How do you grip a surface that is part grease, part bare backbone and part positive charge? That is the problem posed by this site on an SRPBCC family protein from Parvibaculaceae. A helical stretch rich in leucine and alanine lies beside strands and glycine-bearing loops, with lysines and an arginine around the edges.

The target: MPSIEMTKAIKSPAQRVFETVAHLGEFAEAIPTITAAECLTDNETGSGSQWRIFRDIGGKERSTVFEVLEYEPAEWVRIVSEAGGATWDAGFEVTAKGKGKSGGSELIWTLDATPNSIKARLGLPLLMGAIEKALAPDLDAVKQYCESGS

The starting design, a 75-residue minibinder: SNNLTPEQAAARDKYQFTQMIKTSRKWIAVDKQIRAVEALGDDSAANKAKLKALNAKYSKHIMKLIGLMFDFMEN

Computed backbone of the complex, before any changes:
């Protein structure tokens, strides 16, 4: 199965980095291409929370529903969605690095995709390559968001 | 809701594939321009502005390609 793993060093405490990626309303504020976010559940964060995220993709506004399946504060979140005939499984792992006010965090972003159709099976390897190229700016945006508020 | 004939579906798939190829070529061309400017090692304000504009085009093409691929895979 196609997968991506990317790592980013961020000069911000692990709790702030975690909240930025795990709280989808805040994630939407950090990512410039996200145009809107709607919470669909009573709980806005944590396991079982669901958000509709609107993103400008290629001049079209698209929306996808994301569900948080696993939520371990300041450490780990797992988020799933369905799009393009595939199931998308994203993980964010946050690890504190160093001590005190000069310390930072390491953010690991993983993304796995499982095709559910013949066309998805054909297209997914190329799409994952394109997504990997798109994720680097998103990780930079998360870094800047976290570092500007610390 | 309109259903496509087999001929219409084949034409759609061909159009989508053609657009993916065109977008990929544009993306690759911009990537080459970015690498050429970076290789100069010139951090003047003019080159920083040029890189900013090129990176915006890079992101635009990648996002268009992603959208086209989602459309293709959903059909």
């Amino acid at each position: 199965m196609p997968s991506i793993e990317m790592t980013k060093a961020i000069k911000s405490p692990a709790q702030r980095v975690f909240e930025t990626v795990a709280h989808l309303g805040e994630f939407a504020e950090a990512i410039p291409t996200i145009t809107a976010a709607e919470c669909l559940t009573d709980n806005e964060t944590g396991s079982g929370s669901q958000w509709r995220i609107f993103r400008d993709i290629g001049g079209k506004e698209r929306s996808t529903v994301f569900e948080v399946l696993e939520y371990e504060p300041a450490e780990w979140v797992r988020i799933v969605s369905e799009a393009g005939g595939a199931t998308w499984d994203a993980g964010f792992e946050v690890t504190a690095k160093g001590k005190g006010k000069s310390g930072g965090s390491e953010l690991i972003w993983t993304l796995d995709a499982t095709p559910n159709s013949i066309k998805a099976r054909l297209g997914l390897p190329l799409l994952m390559g394109a997504i990997e190229k798109a994720l680097a700016p998103d990780l930079d945006a998360v870094k800047q968001y976290c570092e500007s508020g610390s | 809701s309109n259903n496509l004939t087999p001929e219409q579906a084949a034409a759609r798939d061909k159009y989508q594939f053609t657009q993916m190829i065109k977008t990929s070529r544009k993306w690759i061309a911009v990537d080459k321009q970015i690498r050429a400017v970076e290789a100069l090692g010139d951090d003047s304000a003019a080159n920083k502005a040029k890189l900013k504009a090129l990176n915006a085009k890079y992101s635009k093409h990648i996002m268009k390609l992603i959208g086209l691929m989602f459309d293709f895979m959903e059909n």

Structures and outcomes here are computed rather than measured, so read every effect on binding as a prediction.

At the outset, the binder's second helix lays I66, M69, F70 and M73 around target L127, while its D13, D71 and E74 pair with the target's positive charges. Each mutant is built on the best design so far, called the template, and compared with it.

Were the binder to carry Y58H, how would it fare against the template?

Result: likely on par. The tyrosine, in the second helix, only grazes target K133, and histidine makes no lasting contact. There appears to be little to lose here, and the template stays.

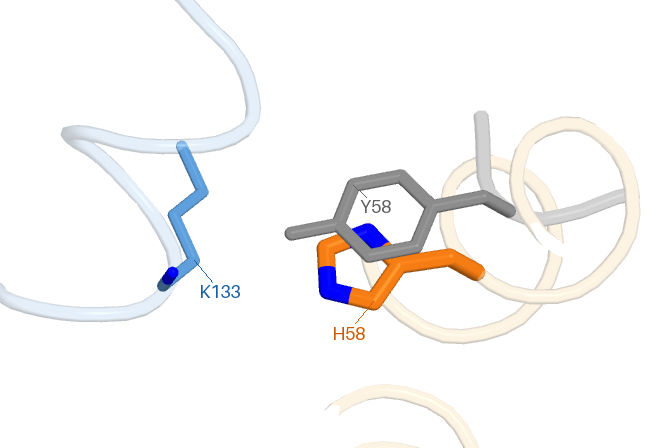
Y58H near target K133, with the old side chain in gray, the new one in orange and the target in blue. Each close-up shows one of several predicted models, with close polar atoms joined by dashes; a bond that most other predictions lack is treated as absent in the text.

In which direction does M73V shift affinity?

Result: upward; affinity likely rises. Near the end of the second helix, methionine reaches target G123, L124 and L127. Valine gives those up, keeps G84, K119 and A120, and adds G85. Binder F70 loses target W88, but in the first helix, F17 gains target L122 and L126 and M20 gains G123. The shorter side chain may let that helix settle closer. M73V is carried forward.

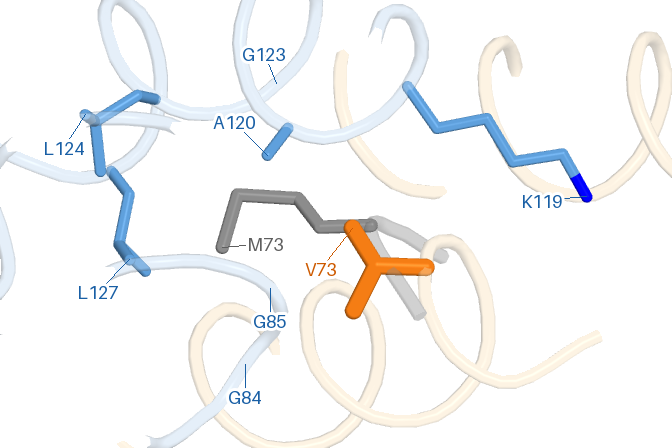
M73V among target G84, G85, K119, A120, G123, L124 and L127.

Is I21L likely to strengthen binding?

Result: no, it is probably neutral. Isoleucine in the first helix just brushes target L126, whereas leucine rests against it. The pairing is chemically comfortable but brings no clear advantage, so I21 remains.

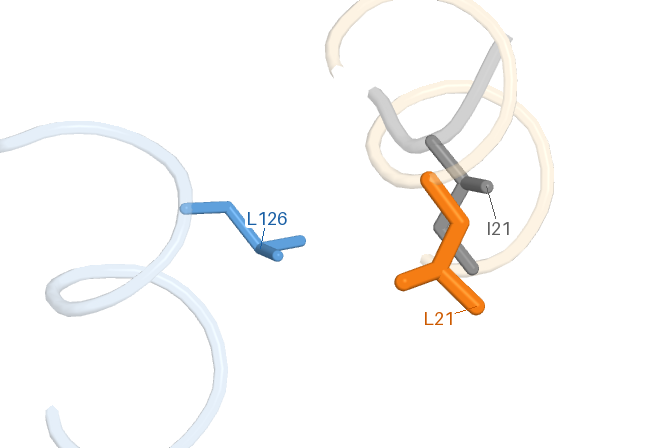
I21L beside target L126.

Is M20H together with F72Y harmful or helpful to the complex?

Result: predicted to be very harmful. In the template, binder M20 covers target G123, and F72, in the second helix, leans on target K119 and hydrogen-bonds to it through the backbone. The mutant cannot be placed reliably, so its contacts offer no explanation. Polar histidine may suit methionine's greasy surroundings poorly, but this pair cannot separate the replacements. Neither is kept.

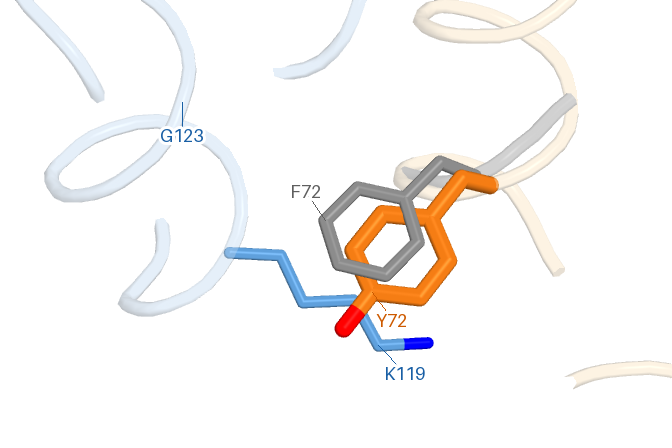
F72Y with target K119 and G123.

Would ordering M69Y give you a better binder than the template?

Result: yes, a better one is predicted. From the second helix, methionine lies against target A120, G123, L124 and L127. Tyrosine keeps them all and extends to G84, hydrogen-bonding to its backbone. A ring with a polar tip seems well matched to a nonpolar patch that ends at a glycine loop. Binder M20 also picks up target L126, and M69Y joins the template.

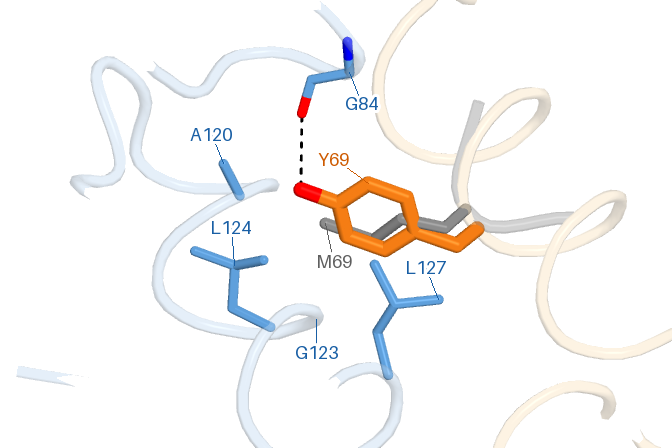
M69Y with target G84, A120, G123, L124 and L127.

How would a binder carrying F72E and V73F fare against the template?

Result: likely worse. Glutamate at 72 still touches target K119, but loses the backbone hydrogen bond and forms no salt bridge in exchange. Phenylalanine at 73 retains valine's partners and adds target G85, while binder E74 gains a salt bridge to target K60. The lost bond, the lost ring at 72 or the extra bulk at 73 could each outweigh those gains. Both replacements are dropped.

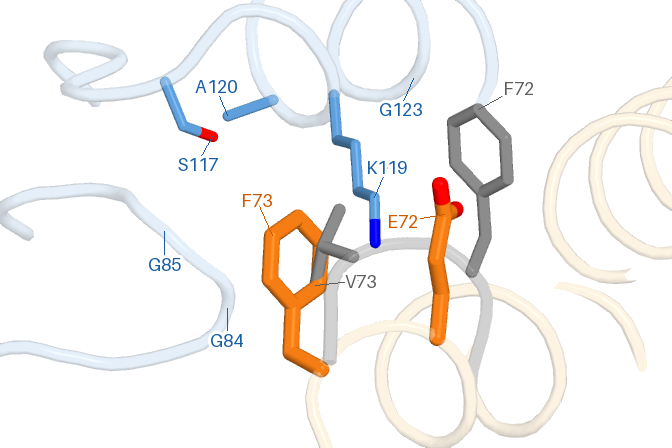
V73F and F72E near target G84, G85, K119 and A120.

Which way does N75H move affinity?

Result: neither way; affinity is likely unchanged. The binder's terminal asparagine hydrogen-bonds to target K119, and histidine does so through its backbone. One bond apparently stands in for the other, and the template keeps N75.

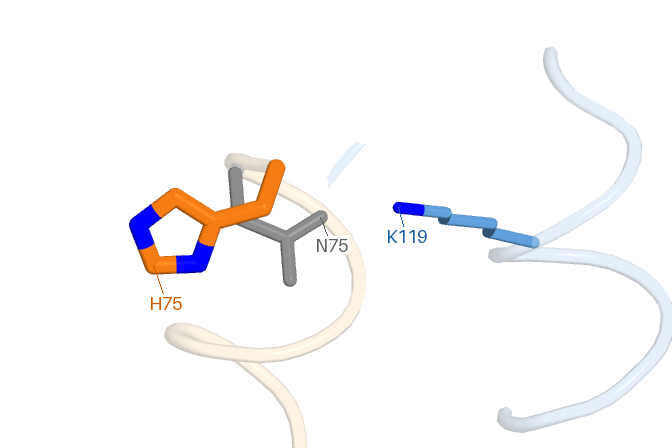
N75H beside target K119.

Is Y69L likely to tighten binding?

Result: no, it probably weakens it greatly. Leucine still meets target G123 and L127, but loses A120, L124 and G84, including the hydrogen bond. Being hydrophobic seems insufficient here: tyrosine's advantage over both leucine and methionine points to its reach and its hydroxyl. Y69 stays.

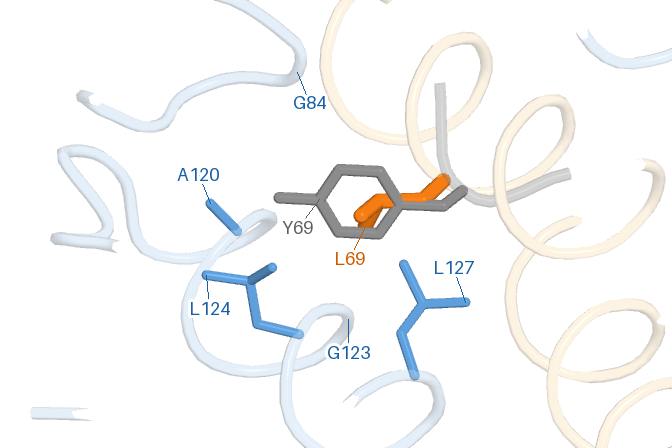
Y69L with target G84, A120, G123, L124 and L127.

Do R35A and M63L together harm or help the complex?

Result: neither; the prediction is roughly neutral. Alanine removes a positive charge in the first helix that sits near target K133, which should in principle ease repulsion. In the second helix, leucine skims target G58 just as methionine does. Any relief is apparently too small to show in this pair, and the template is unchanged.

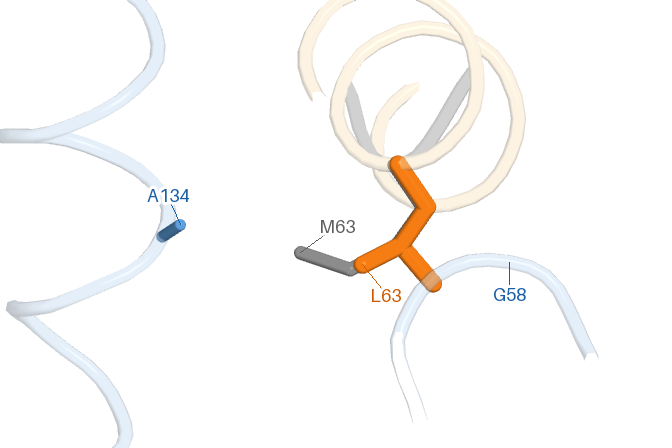
M63L with target G58 and A134.

Would ordering I66V with F72Q get you a better binder?

Result: no, a far worse one is expected. Binder I66 nestles against target I57, L127 and I131. Valine, a carbon shorter, holds I131 and gains A130 but lets go of the others. Glutamine at 72 keeps the backbone bond to target K119 without the ring's snug contact. Binder F17 also loses target L122 and L126, and M20 loses G123. The hydrophobic interface seems to loosen across both helices, though neither replacement can be blamed alone. Both are discarded.

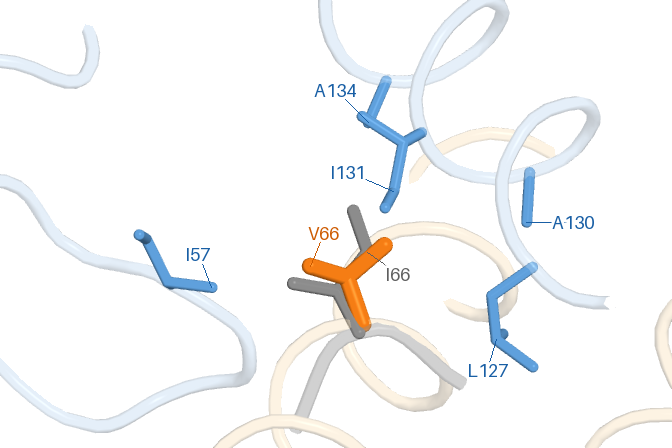
I66V among target I57, L127, A130, I131 and A134.

With F70Y, how would the binder compare with the template?

Result: likely about level. Either ring, projecting from the second helix, lies against target I57, R62 and G84. Tyrosine loses A83 and its hydroxyl gains no bond to the target, while binder D71 loses its salt bridge to R62. These losses seem to cost little, and F70 is retained.

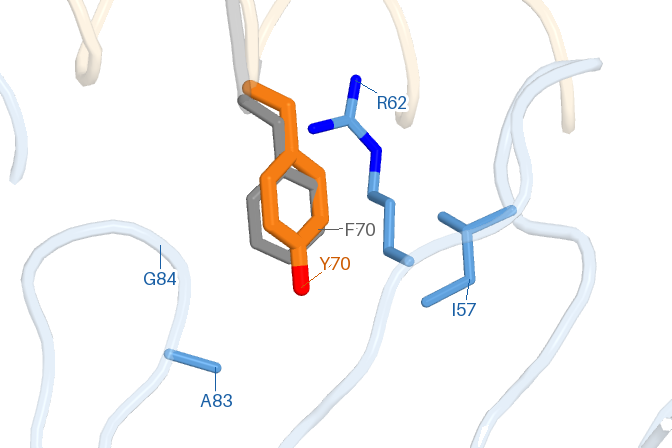
F70Y with target I57, R62, A83 and G84.

In which direction do Y58L and G67N together shift affinity?

Result: upward, by prediction. Leucine at 58 gives up the contact that tyrosine makes with target K133 in this template, and binder D31 forms a salt bridge with that lysine. Further along the second helix, glycine at 67 hardly reaches the target, but asparagine hydrogen-bonds to the backbone of I57 and to R62. Binder D71 and E74 lose their salt bridges to R62. An amide is a natural partner for a strand's polar groups, yet either replacement could be responsible. Both are carried forward.

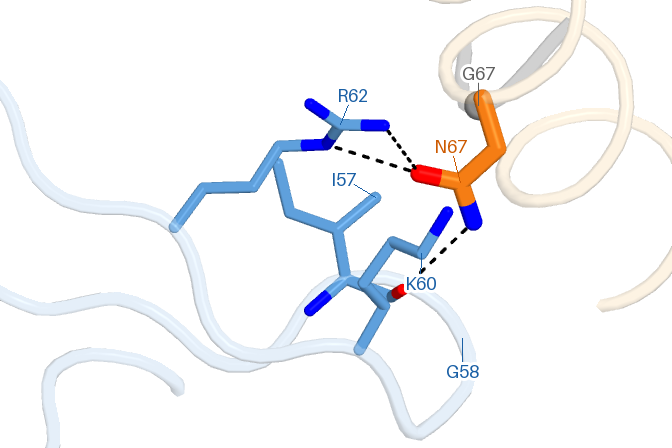
G67N near target I57, G58, K60 and R62.

Should we expect N75S to strengthen binding?

Result: no, it is probably neutral. Serine preserves the terminal hydrogen bond to target K119 and adds a backbone bond to it. At a presumably mobile chain end, where water competes, that may be worth little. The template stands.

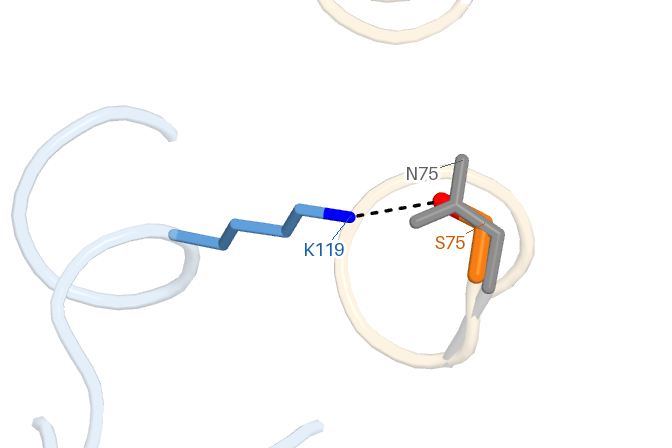
N75S beside target K119.

Is F72Y combined with N75E harmful or helpful?

Result: neither, as modelled. Tyrosine preserves both the ring contact and the backbone bond with target K119. Glutamate at 75 loses asparagine's hydrogen bond and scarcely meets that lysine, despite its opposite charge. Neither is adopted. The tolerance of F72Y here casts suspicion on M20H in the earlier pair, although the template has since changed.

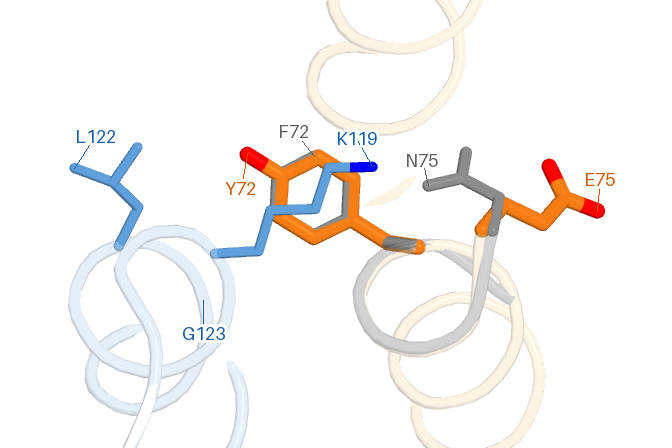
F72Y and N75E with target K119, L122 and G123.

Would an order for I62V deliver a better binder?

Result: no, probably an equivalent one. Isoleucine in the second helix touches target A130 and K133, and valine trades K133 for A134. Binder L65 regains target A130 and E74 recovers its salt bridge to R62, without evident benefit. I62 stays.

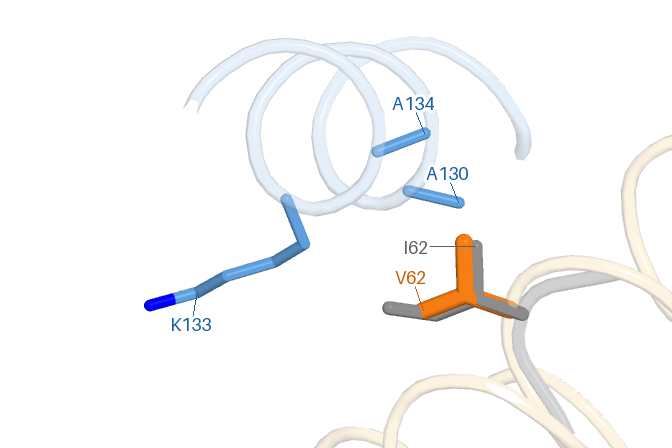
I62V with target A130, K133 and A134.

Were the binder to carry F70I, how would it fare?

Result: likely on par with the template. Phenylalanine now rests on target R62 and G84, and isoleucine keeps only R62. A ring seems dispensable at this position, but the replacement offers no gain and is left out.

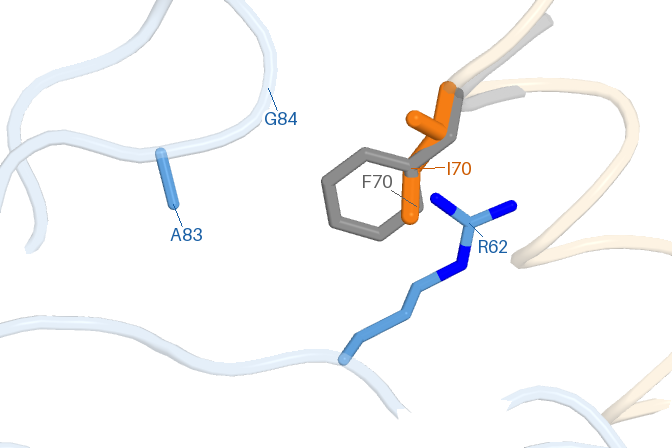
F70I with target R62, A83 and G84.

The best design overall carries Y58L, G67N, M69Y and M73V. It is predicted to bind far better than the starting design, and its interface is modelled with confidence.

Its sequence: SNNLTPEQAAARDKYQFTQMIKTSRKWIAVDKQIRAVEALGDDSAANKAKLKALNAKLSKHIMKLINLYFDFVEN

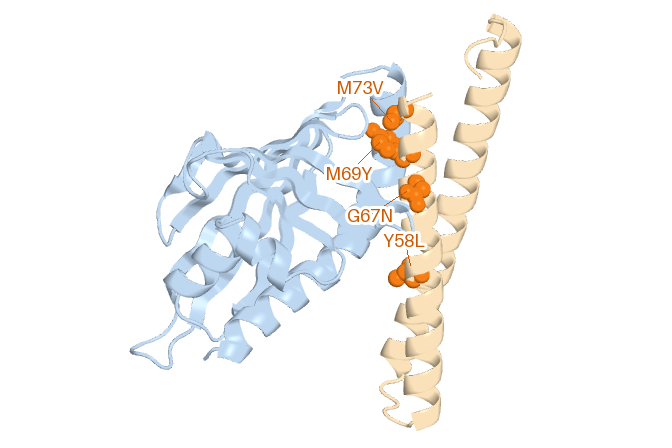
The final complex, with the target in pale blue, the binder in pale orange and the side chains that differ from the start as orange spheres.

So what does this target want from a binder? The predictions favor a carefully sized hydrophobic face on the second helix. The clearest preferences are tyrosine at 69, spanning from target L127 to the backbone of G84, and compact valine over methionine at 73. Paired replacements support, less directly, isoleucine at 66 against target I57, L127 and I131, an aromatic ring at 72 against K119, and asparagine at 67 bonding to I57 and R62, accompanied by leucine at 58. On the first helix, nonpolar F17 and M20 cover target L122, G123 and L126.

Binder positions 21, 62, 70 and 75 accept the alternatives tried, and adjusting charges around the rim brings no predicted gain. The predictions argue most clearly against leucine at 69. They also caution against shortening 66, putting a nonaromatic polar side chain at 72, adding bulk at 73 or placing histidine at 20.